# Mutations in an antibody Fv against a Bradyrhizobium DUF6894 family protein

Target sequence: CYSMPEPYFMRYFFHIEHDEAMSVDREGTEFATQLEADDYGARIASEIGMDDGDYTNSVVLVVDAKRQVVTRHPVYRRLSS

Starting Fv, numbered sequentially along each chain: VH: QVQLVQSGAEVKKPGASVKVSCKASGYTSVIILIHWVRQAPGQGLEWIGKIFWFFGLEHFNQKFEDRATLTVDRSTSTVYMELSSLRSEDTAVYYCAKLPDPKGGYWGQGTTVTVSS VL: DIQMTQSPSSLSASVGDRVTITCRTSGNTSKDLAWYQQKPGKAPKLLIYNADNRADAVPSRFSGSGSGTDYTLTISSLQPEDFATYYCQHDEKKKVTFGGGTKVEIK

Backbone model:
């Protein structure tokens, strides 16, 4: 037996947990590595914090295709800088 | 850095709708939030609204709330702005933009929409 | 919503002049105020963000100041390429507001 498939990418989902509610990423995004997906999640949290103070104290969840939470990235409000 | 490229000029009749696209291209950037701004001939800048890439969260200038729709197609890295029930005063250049970015804001090249009576 | 009053609406100046443009908000802000330059037929260009930080590649003759309700853009020595329209922009409570603009013309 052998393997020929070329998809080296795994799909990750980026949900945001705010208070008792969840905003769900239903599409997901493909990444070659979990580290890249995690970095992307951290970037999302940073960008939300810069642009929308209503989402302070929220958490971006990086979730793999097996619905396993890979990492959590807190959203911190961007201060004027 | 991200480059924002918009669709071409449009000519519409009153009562019609227009849908302007804004494609994000460039090296490995996360685009979370895109704003739409318009400018009528000889007039100032007018903010229409903004949309978050992932969460379907839209915020609008109240003036446009009942006529404007913002959507995202993540597979093509494209944001759309649709304005319905057009009238002559909607004639303007429409811009998409990332505002403000600490490294400098990015604006699309603008899309001229002409509503002829 | 926060109202923005930008003044003057236009001014005439000569190369080398010091130019001051003001933007007044109807309520206190968190210094999320930006300044843009726009030339005819072009998209606006960011000059200043967070009230007093120059954007990349913006000449040092441009500076911003202010807090609370009063903000100022200063061009210390006007150059030929600075004849343009300038806008302030405020981002508060999920909404963006632009000032009415200041057209800087050759005297």
């Amino acid at each position: 037996c052998y393997s020929m498939p070329e998809p080296y990418f795994m799909r990750y989902f980026f949900h945001i947990e705010h208070d008792e509610a969840m905003s769900v990423d239903r599409e997901g995004t493909e990444f070659a590595t979990q580290l890249e997906a995690d970095d992307y999640g951290a970037r999302i949290a940073s960008e939300i914090g810069m642009d929308d103070g209503d989402y302070t104290n929220s958490v971006v969840l990086v979730v793999d295709a097996k619905r396993q939470v890979v990492t959590r990235h807190p959203v911190y409000r961007r201060l004027s800088s | 850095q991200v480059q924002l490229v918009q669709s071409g000029a449009e000519v519409k009749k009153p009562g019609a709708s227009v849908k302007v696209s804004c494609k994000a291209s460039g090296y490995t950037s996360v685009i979370i939030l895109i704003h739409w701004v318009r400018q009528a001939p000889g007039q100032g800048l007018e903010w229409i609204g903004k949309i978050f890439w992932f969460f379907g969260l839209e915020h609008f200038n109240q003036k446009f709330e009942d006529r404007a729709t913002l959507t995202v197609d993540r597979s093509t890295s494209t944001v759309y702005m649709e304005l319905s029930s057009l009238r002559s005063e909607d004639t303007a250049v429409y811009y998409c933009a990332k505002l403000p970015d600490p490294k400098g804001g990015y604006w699309g090249q603008g899309t001229t929409v002409t509503v002829s009576s | 919503d926060i109202q923005m009053t930008q003044s003057p609406s236009s001014l005439s100046a000569s190369v080398g002049d010091r130019v001051t443009i003001t933007c007044r908000t109807s309520g206190n802000t968190s210094k999320d105020l930006a300044w843009y330059q726009q030339k005819p037929g072009k998209a606006p260009k960011l000059l200043i963000y967070n009230a007093d930080n120059r954007a990349d590649a913006v000449p040092s003759r441009f500076s911003g100041s202010g807090s609370g309700t009063d903000y100022t853009l200063t061009i210390s020595s006007l150059q030929p390429e600075d004849f343009a329209t300038y806008y302030c922009q405020h981002d508060e409570k999920k909404k963006v507001t632009f000032g009415g603009g200041t057209k800087v013309e050759i005297k």

None of these binders was made or assayed; all structures and binding effects are predictions.

## VH L33→I, VH F55→I and VL D32→F

With VH L33→I, VH F55→I and VL D32→F, predicted binding was weaker, and the starting design remained the template. VH L33 had rested against target D51, and VH F55 against target I16, S23 and I48; VL D32 had no consistent partner. The candidate could not be placed reliably, so the cause was unclear.

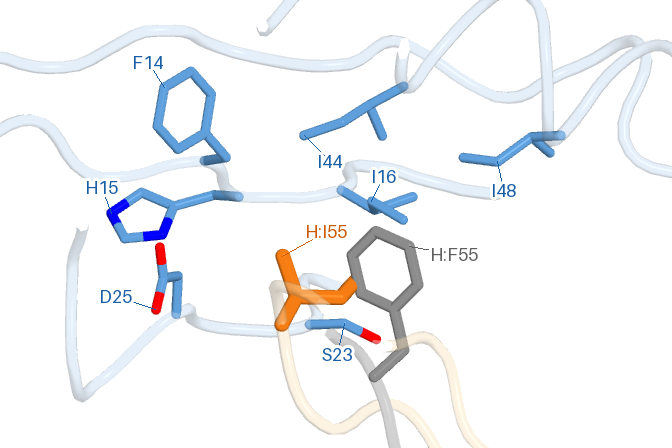
VH F55→I, old side chain gray and new orange, with target residues including I16, S23 and I48 in blue. These views use one predicted model apiece and draw its polar contacts as dashes; a bond that most other predictions lack is treated as absent in the text.

## VH I32→G and L33→V

Predicted affinity was essentially unchanged by VH I32→G and L33→V in CDR-H1, so the template stayed. Glycine gave up packing against target I44 and only grazed E47, while valine still met target D51. A hydrogen bond from VH H35 to target D51 and a salt bridge from VL D32 to target R77 may have compensated.

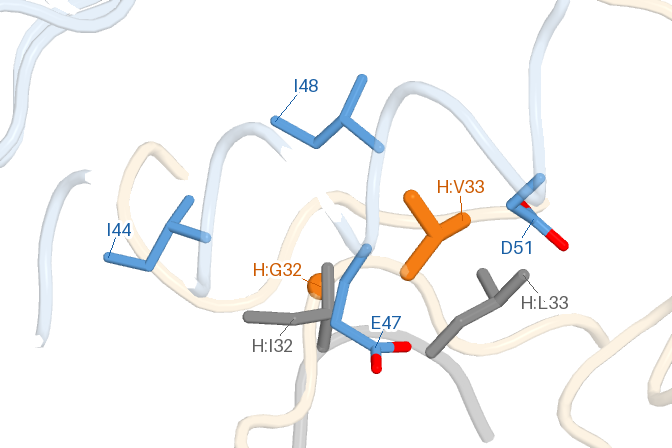
VH I32→G and L33→V beside target I44, E47, I48 and D51.

## VH V30→Q, VH I32→K and VL K31→Q

The candidate carrying VH V30→Q, VH I32→K and VL K31→Q came out far behind in the prediction and was dropped. VH V30 and I32 had covered target Y40, R43, I44 and E47, whereas VL K31 only brushed target S80. Long polar side chains may suit that helical face poorly, but no dependable pose emerged to support this.

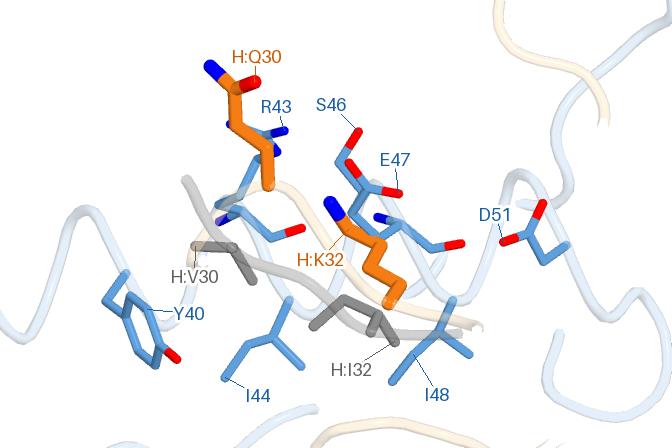
VH I32→K and V30→Q overlaid on the earlier pose, near target Y40, R43, I44 and E47.

## VH V30→I and L33→P

VH V30→I and L33→P made predicted binding much weaker and were discarded. The old residues had contacted target Y40, R43 and D51; the candidate's placement was uncertain. Proline restricts the backbone and might have distorted CDR-H1, though crowding by isoleucine could not be excluded.

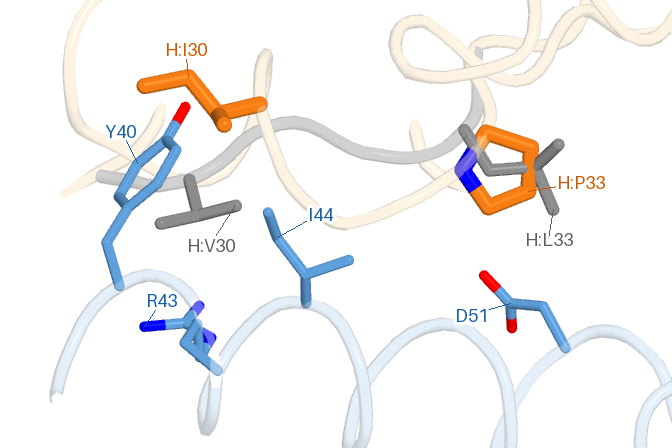
VH V30→I and L33→P overlaid on the earlier pose, near target Y40, R43, I44 and D51.

## VH P100→T and VL K94→Y

Pairing VH P100→T with VL K94→Y gave higher predicted affinity and a new template. In CDR-L3, lysine had leaned on target D54. Tyrosine packed against D54 and Y55, hydrogen-bonded to H18, and used its backbone to bond to D54. VH position 100 remained marginal, and the VL D32 salt bridge to target R77 appeared again. Tyrosine's ring and hydroxyl plausibly drove the gain, though it was not tried alone.

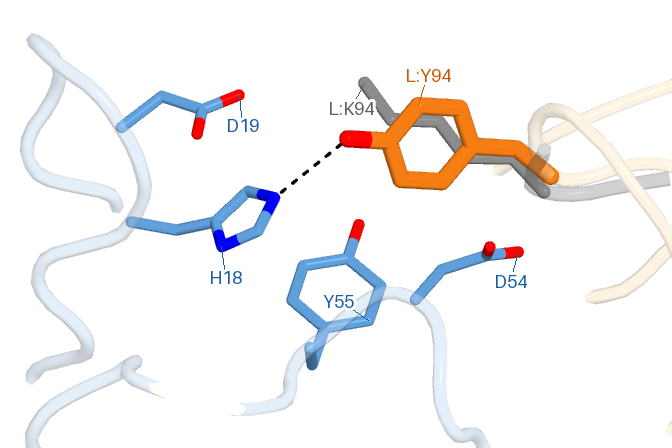
VL K94→Y with target H18, D19, D54 and Y55, the old binder overlaid on the new pose.

## VH F55→W

VH F55→W alone strengthened predicted binding and entered the template. This CDR-H2 phenylalanine had touched target F14, H15, I16, I44 and I48. Tryptophan extended the packing to S23, V24 and D25 and hydrogen-bonded to the F14 backbone. The site apparently suited a larger ring with an NH donor.

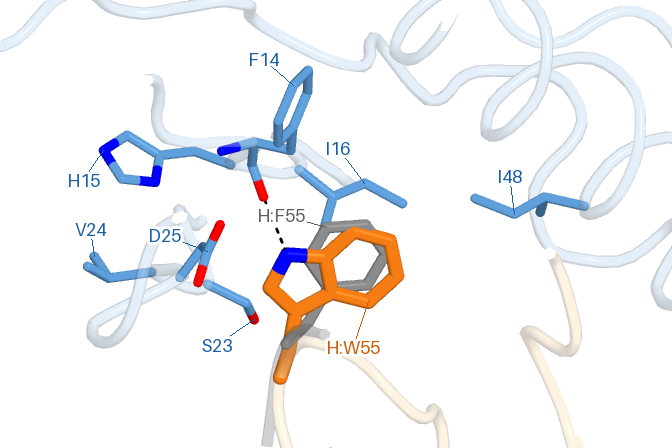
VH F55→W among target F14, H15, I16, S23, V24, D25 and I48.

## VL N53→F

VL N53→F came out level in the prediction and was not kept. In CDR-L2, asparagine had skimmed target S80 and S81, while phenylalanine lay against L79. Hydrophobic contact with this terminal loop seemed to offer little net benefit.

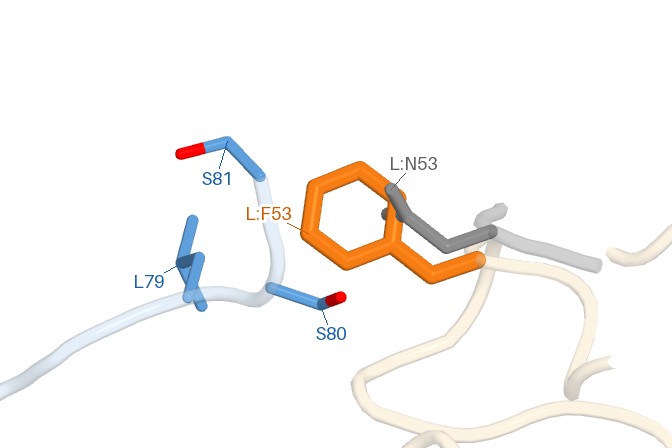
VL N53→F near target L79, S80 and S81.

## VL D32→E and D91→N

Predicted affinity was higher with VL D32→E and D91→N, and both joined the template. VL D91 had sat near target D52 and D54, so neutral asparagine probably relieved repulsion. VL E32 traded the salt bridge with target R77 for packing and a hydrogen bond to the G53 backbone, although it approached the acidic D52. VH P102 and VL N50 also engaged target S81 and L79, respectively.

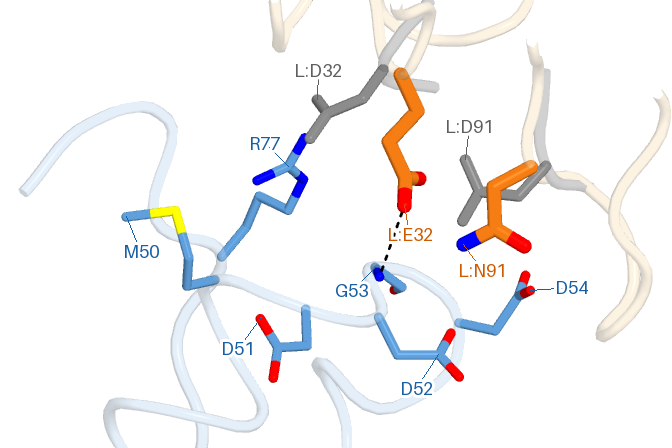
VL D32→E and D91→N with target D51, D52, G53, D54 and R77.

## VH F52→Y and VL N91→D

VH F52→Y with VL N91→D lowered predicted affinity, leaving the template in place. Tyrosine kept the packing against target Y55 and added a hydrogen bond to D52. Aspartate, however, put negative charge back beside target D52 and D54, and bonds to the G53 and L79 backbones disappeared. Renewed repulsion was the likelier cause, consistent with the previous candidate.

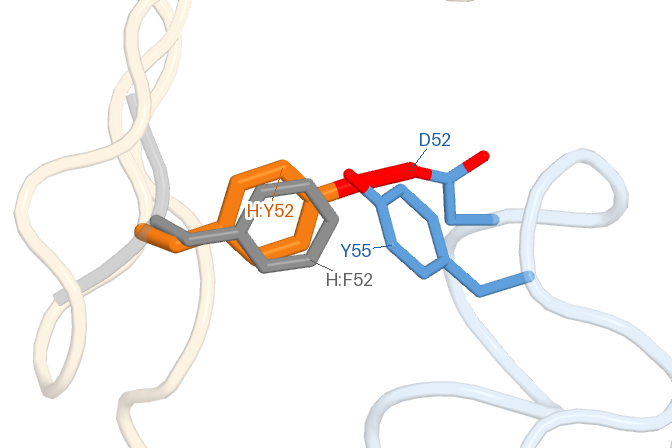
VH F52→Y beside target D52 and Y55.

## VH L33→I, VL E32→W and VL K93→N

Together, VH L33→I, VL E32→W and VL K93→N came out ahead in the prediction and became the template. In CDR-L1, tryptophan removed an acid near target D52 and spread across M50, D52, G53, T56 and R77, making it the most plausible contributor. VH I33 shifted contact from target D52 to D51, and VL N93 retained the backbone bond to target D54. VH T100 also gained a hydrogen bond to target D51.

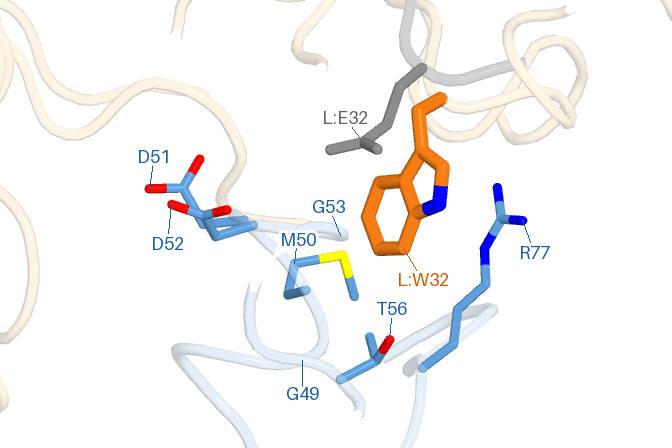
VL E32→W against target M50, D52, G53, T56 and R77.

## VH L57→F and VL Y94→L

Predicted binding was far weaker after VH L57→F and VL Y94→L, and neither was retained. Phenylalanine broadened its contact from target S23 to include I16 and Y55. Leucine still met target D54 and Y55 but lost tyrosine's hydrogen bonds to H18 and D19. Those losses, alongside others at target D51, R77 and S81, may have outweighed the added packing.

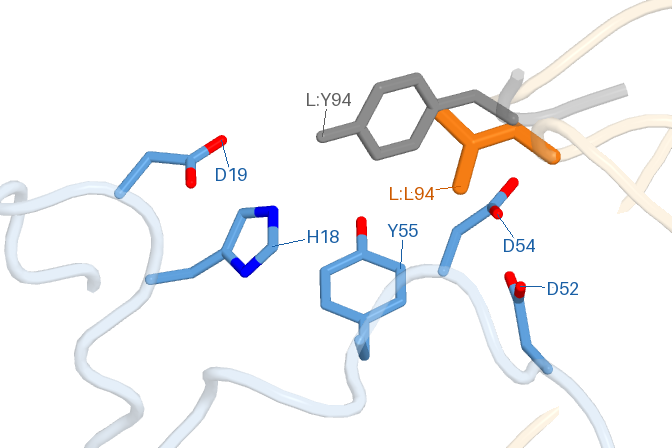
VL Y94→L near target H18, D19, D54 and Y55.

## VH I32→A, F54→L and D101→E

VH I32→A, F54→L and D101→E raised predicted affinity and formed the next template. Alanine largely withdrew from target I44, E47 and I48, leucine kept phenylalanine's contacts with Y40 and I44, and glutamate remained near the like-charged E47. Meanwhile, VH I33 and F52 gained packing against target I48, and VH H35 against D51. Smaller side chains may have let their neighbors settle closer, but the mutated residues' own contacts did not explain the gain.

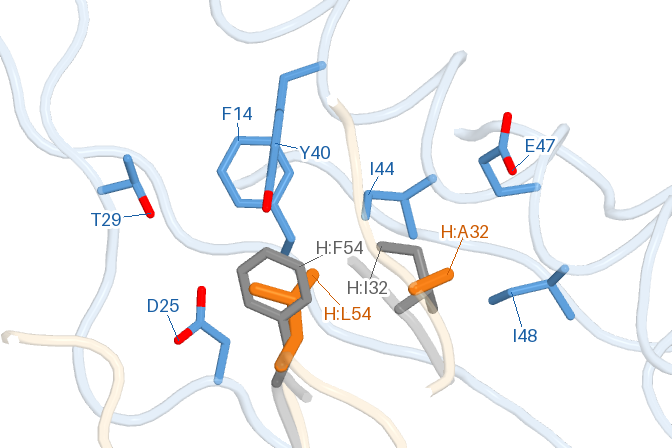
VH F54→L and I32→A with target Y40, I44, E47 and I48.

## VL S30→N

VL S30→N made no appreciable difference to predicted binding, so the template stood. Both CDR-L1 residues bonded to target R77 through their backbone, which likely made the side chain unimportant.

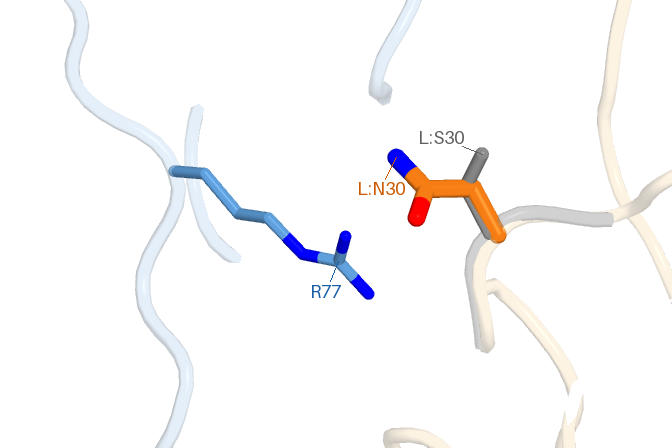
VL S30→N beside target R77.

## VH I33→L, VH L99→W and VL Y94→F

Combining VH I33→L, VH L99→W and VL Y94→F yielded lower predicted affinity, and the candidate was set aside. VH L33 preserved contact with target I48 and D51, and VH W99 scarcely reached D51. Lacking a hydroxyl, VL F94 lost the bonds to target H18 and D19, as leucine had. This again suggested that the hydroxyl mattered, although packing at target M50 and D51 also diminished.

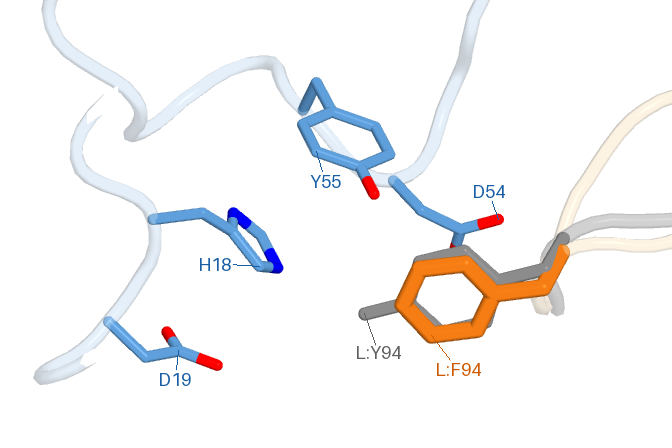
VL Y94→F near target H18, D19, D54 and Y55.

## VH T100→N and VL S30→R

With VH T100→N and VL S30→R, predicted affinity stayed about the same, as did the choice of template. Asparagine loosened the CDR-H3 contact with target M50, while arginine kept the backbone bond to target R77. Elsewhere, VH W55 gained contact with target I44 and VH T28 lost its bond to R43, perhaps offsetting changes.

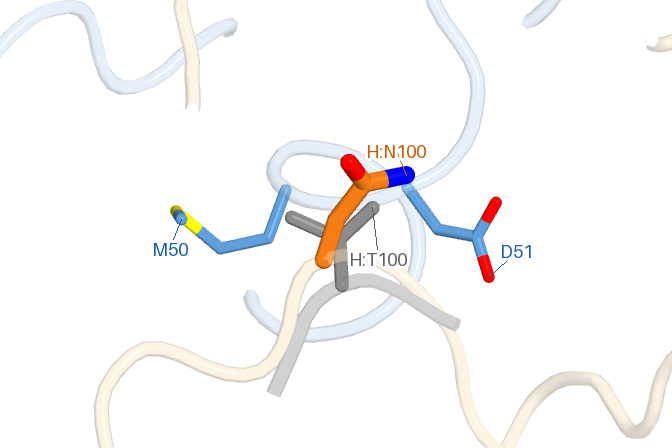
VH T100→N beside target M50 and D51.

## The resulting design and what the target wants

The best design carried VH I32→A, L33→I, F54→L, F55→W, P100→T and D101→E, with VL D32→W, D91→N, K93→N and K94→Y. It had a confidently modelled interface and came out far ahead of the start in the prediction.

Final Fv: VH: QVQLVQSGAEVKKPGASVKVSCKASGYTSVIAIIHWVRQAPGQGLEWIGKIFWLWGLEHFNQKFEDRATLTVDRSTSTVYMELSSLRSEDTAVYYCAKLTEPKGGYWGQGTTVTVSS VL: DIQMTQSPSSLSASVGDRVTITCRTSGNTSKWLAWYQQKPGKAPKLLIYNADNRADAVPSRFSGSGSGTDYTLTISSLQPEDFATYYCQHNENYKVTFGGGTKVEIK

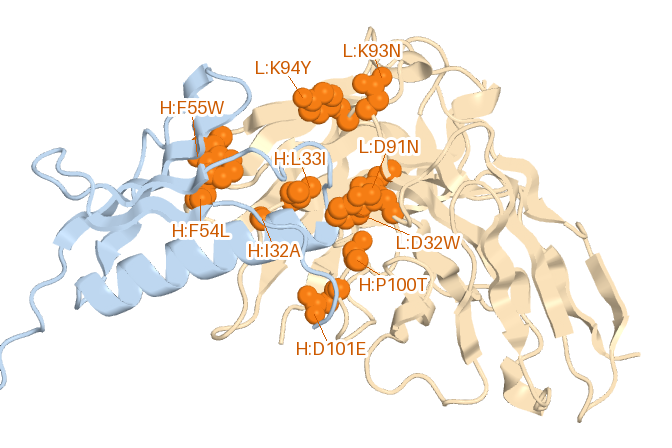
The final complex, target pale blue and binder pale orange, with side chains differing from the start as orange spheres.

The predictions favored tryptophan at VH 55, against target F14–I16 and S23–D25, the only gain isolated by a single mutation. They also favored tryptophan at VL 32, over target D52, G53 and R77, and tyrosine at VL 94, reaching target H18 and D19. Hydrophobic residues at VH 30, 33, 52 and 54 covered the target's Y40–I48 helical face, while VH 32 could be small.

Target acids were met by basic side chains: VH K50 at D52, framework VH R74 at D25 and E27, and VH K98 at E47. Neutral asparagine was preferred at VL 91. On evidence from combined mutations, the predictions argued against acids near target D52 and D54, removing the VL Y94 hydroxyl, and possibly long polar residues at VH 30 and 32 or proline at VH 33.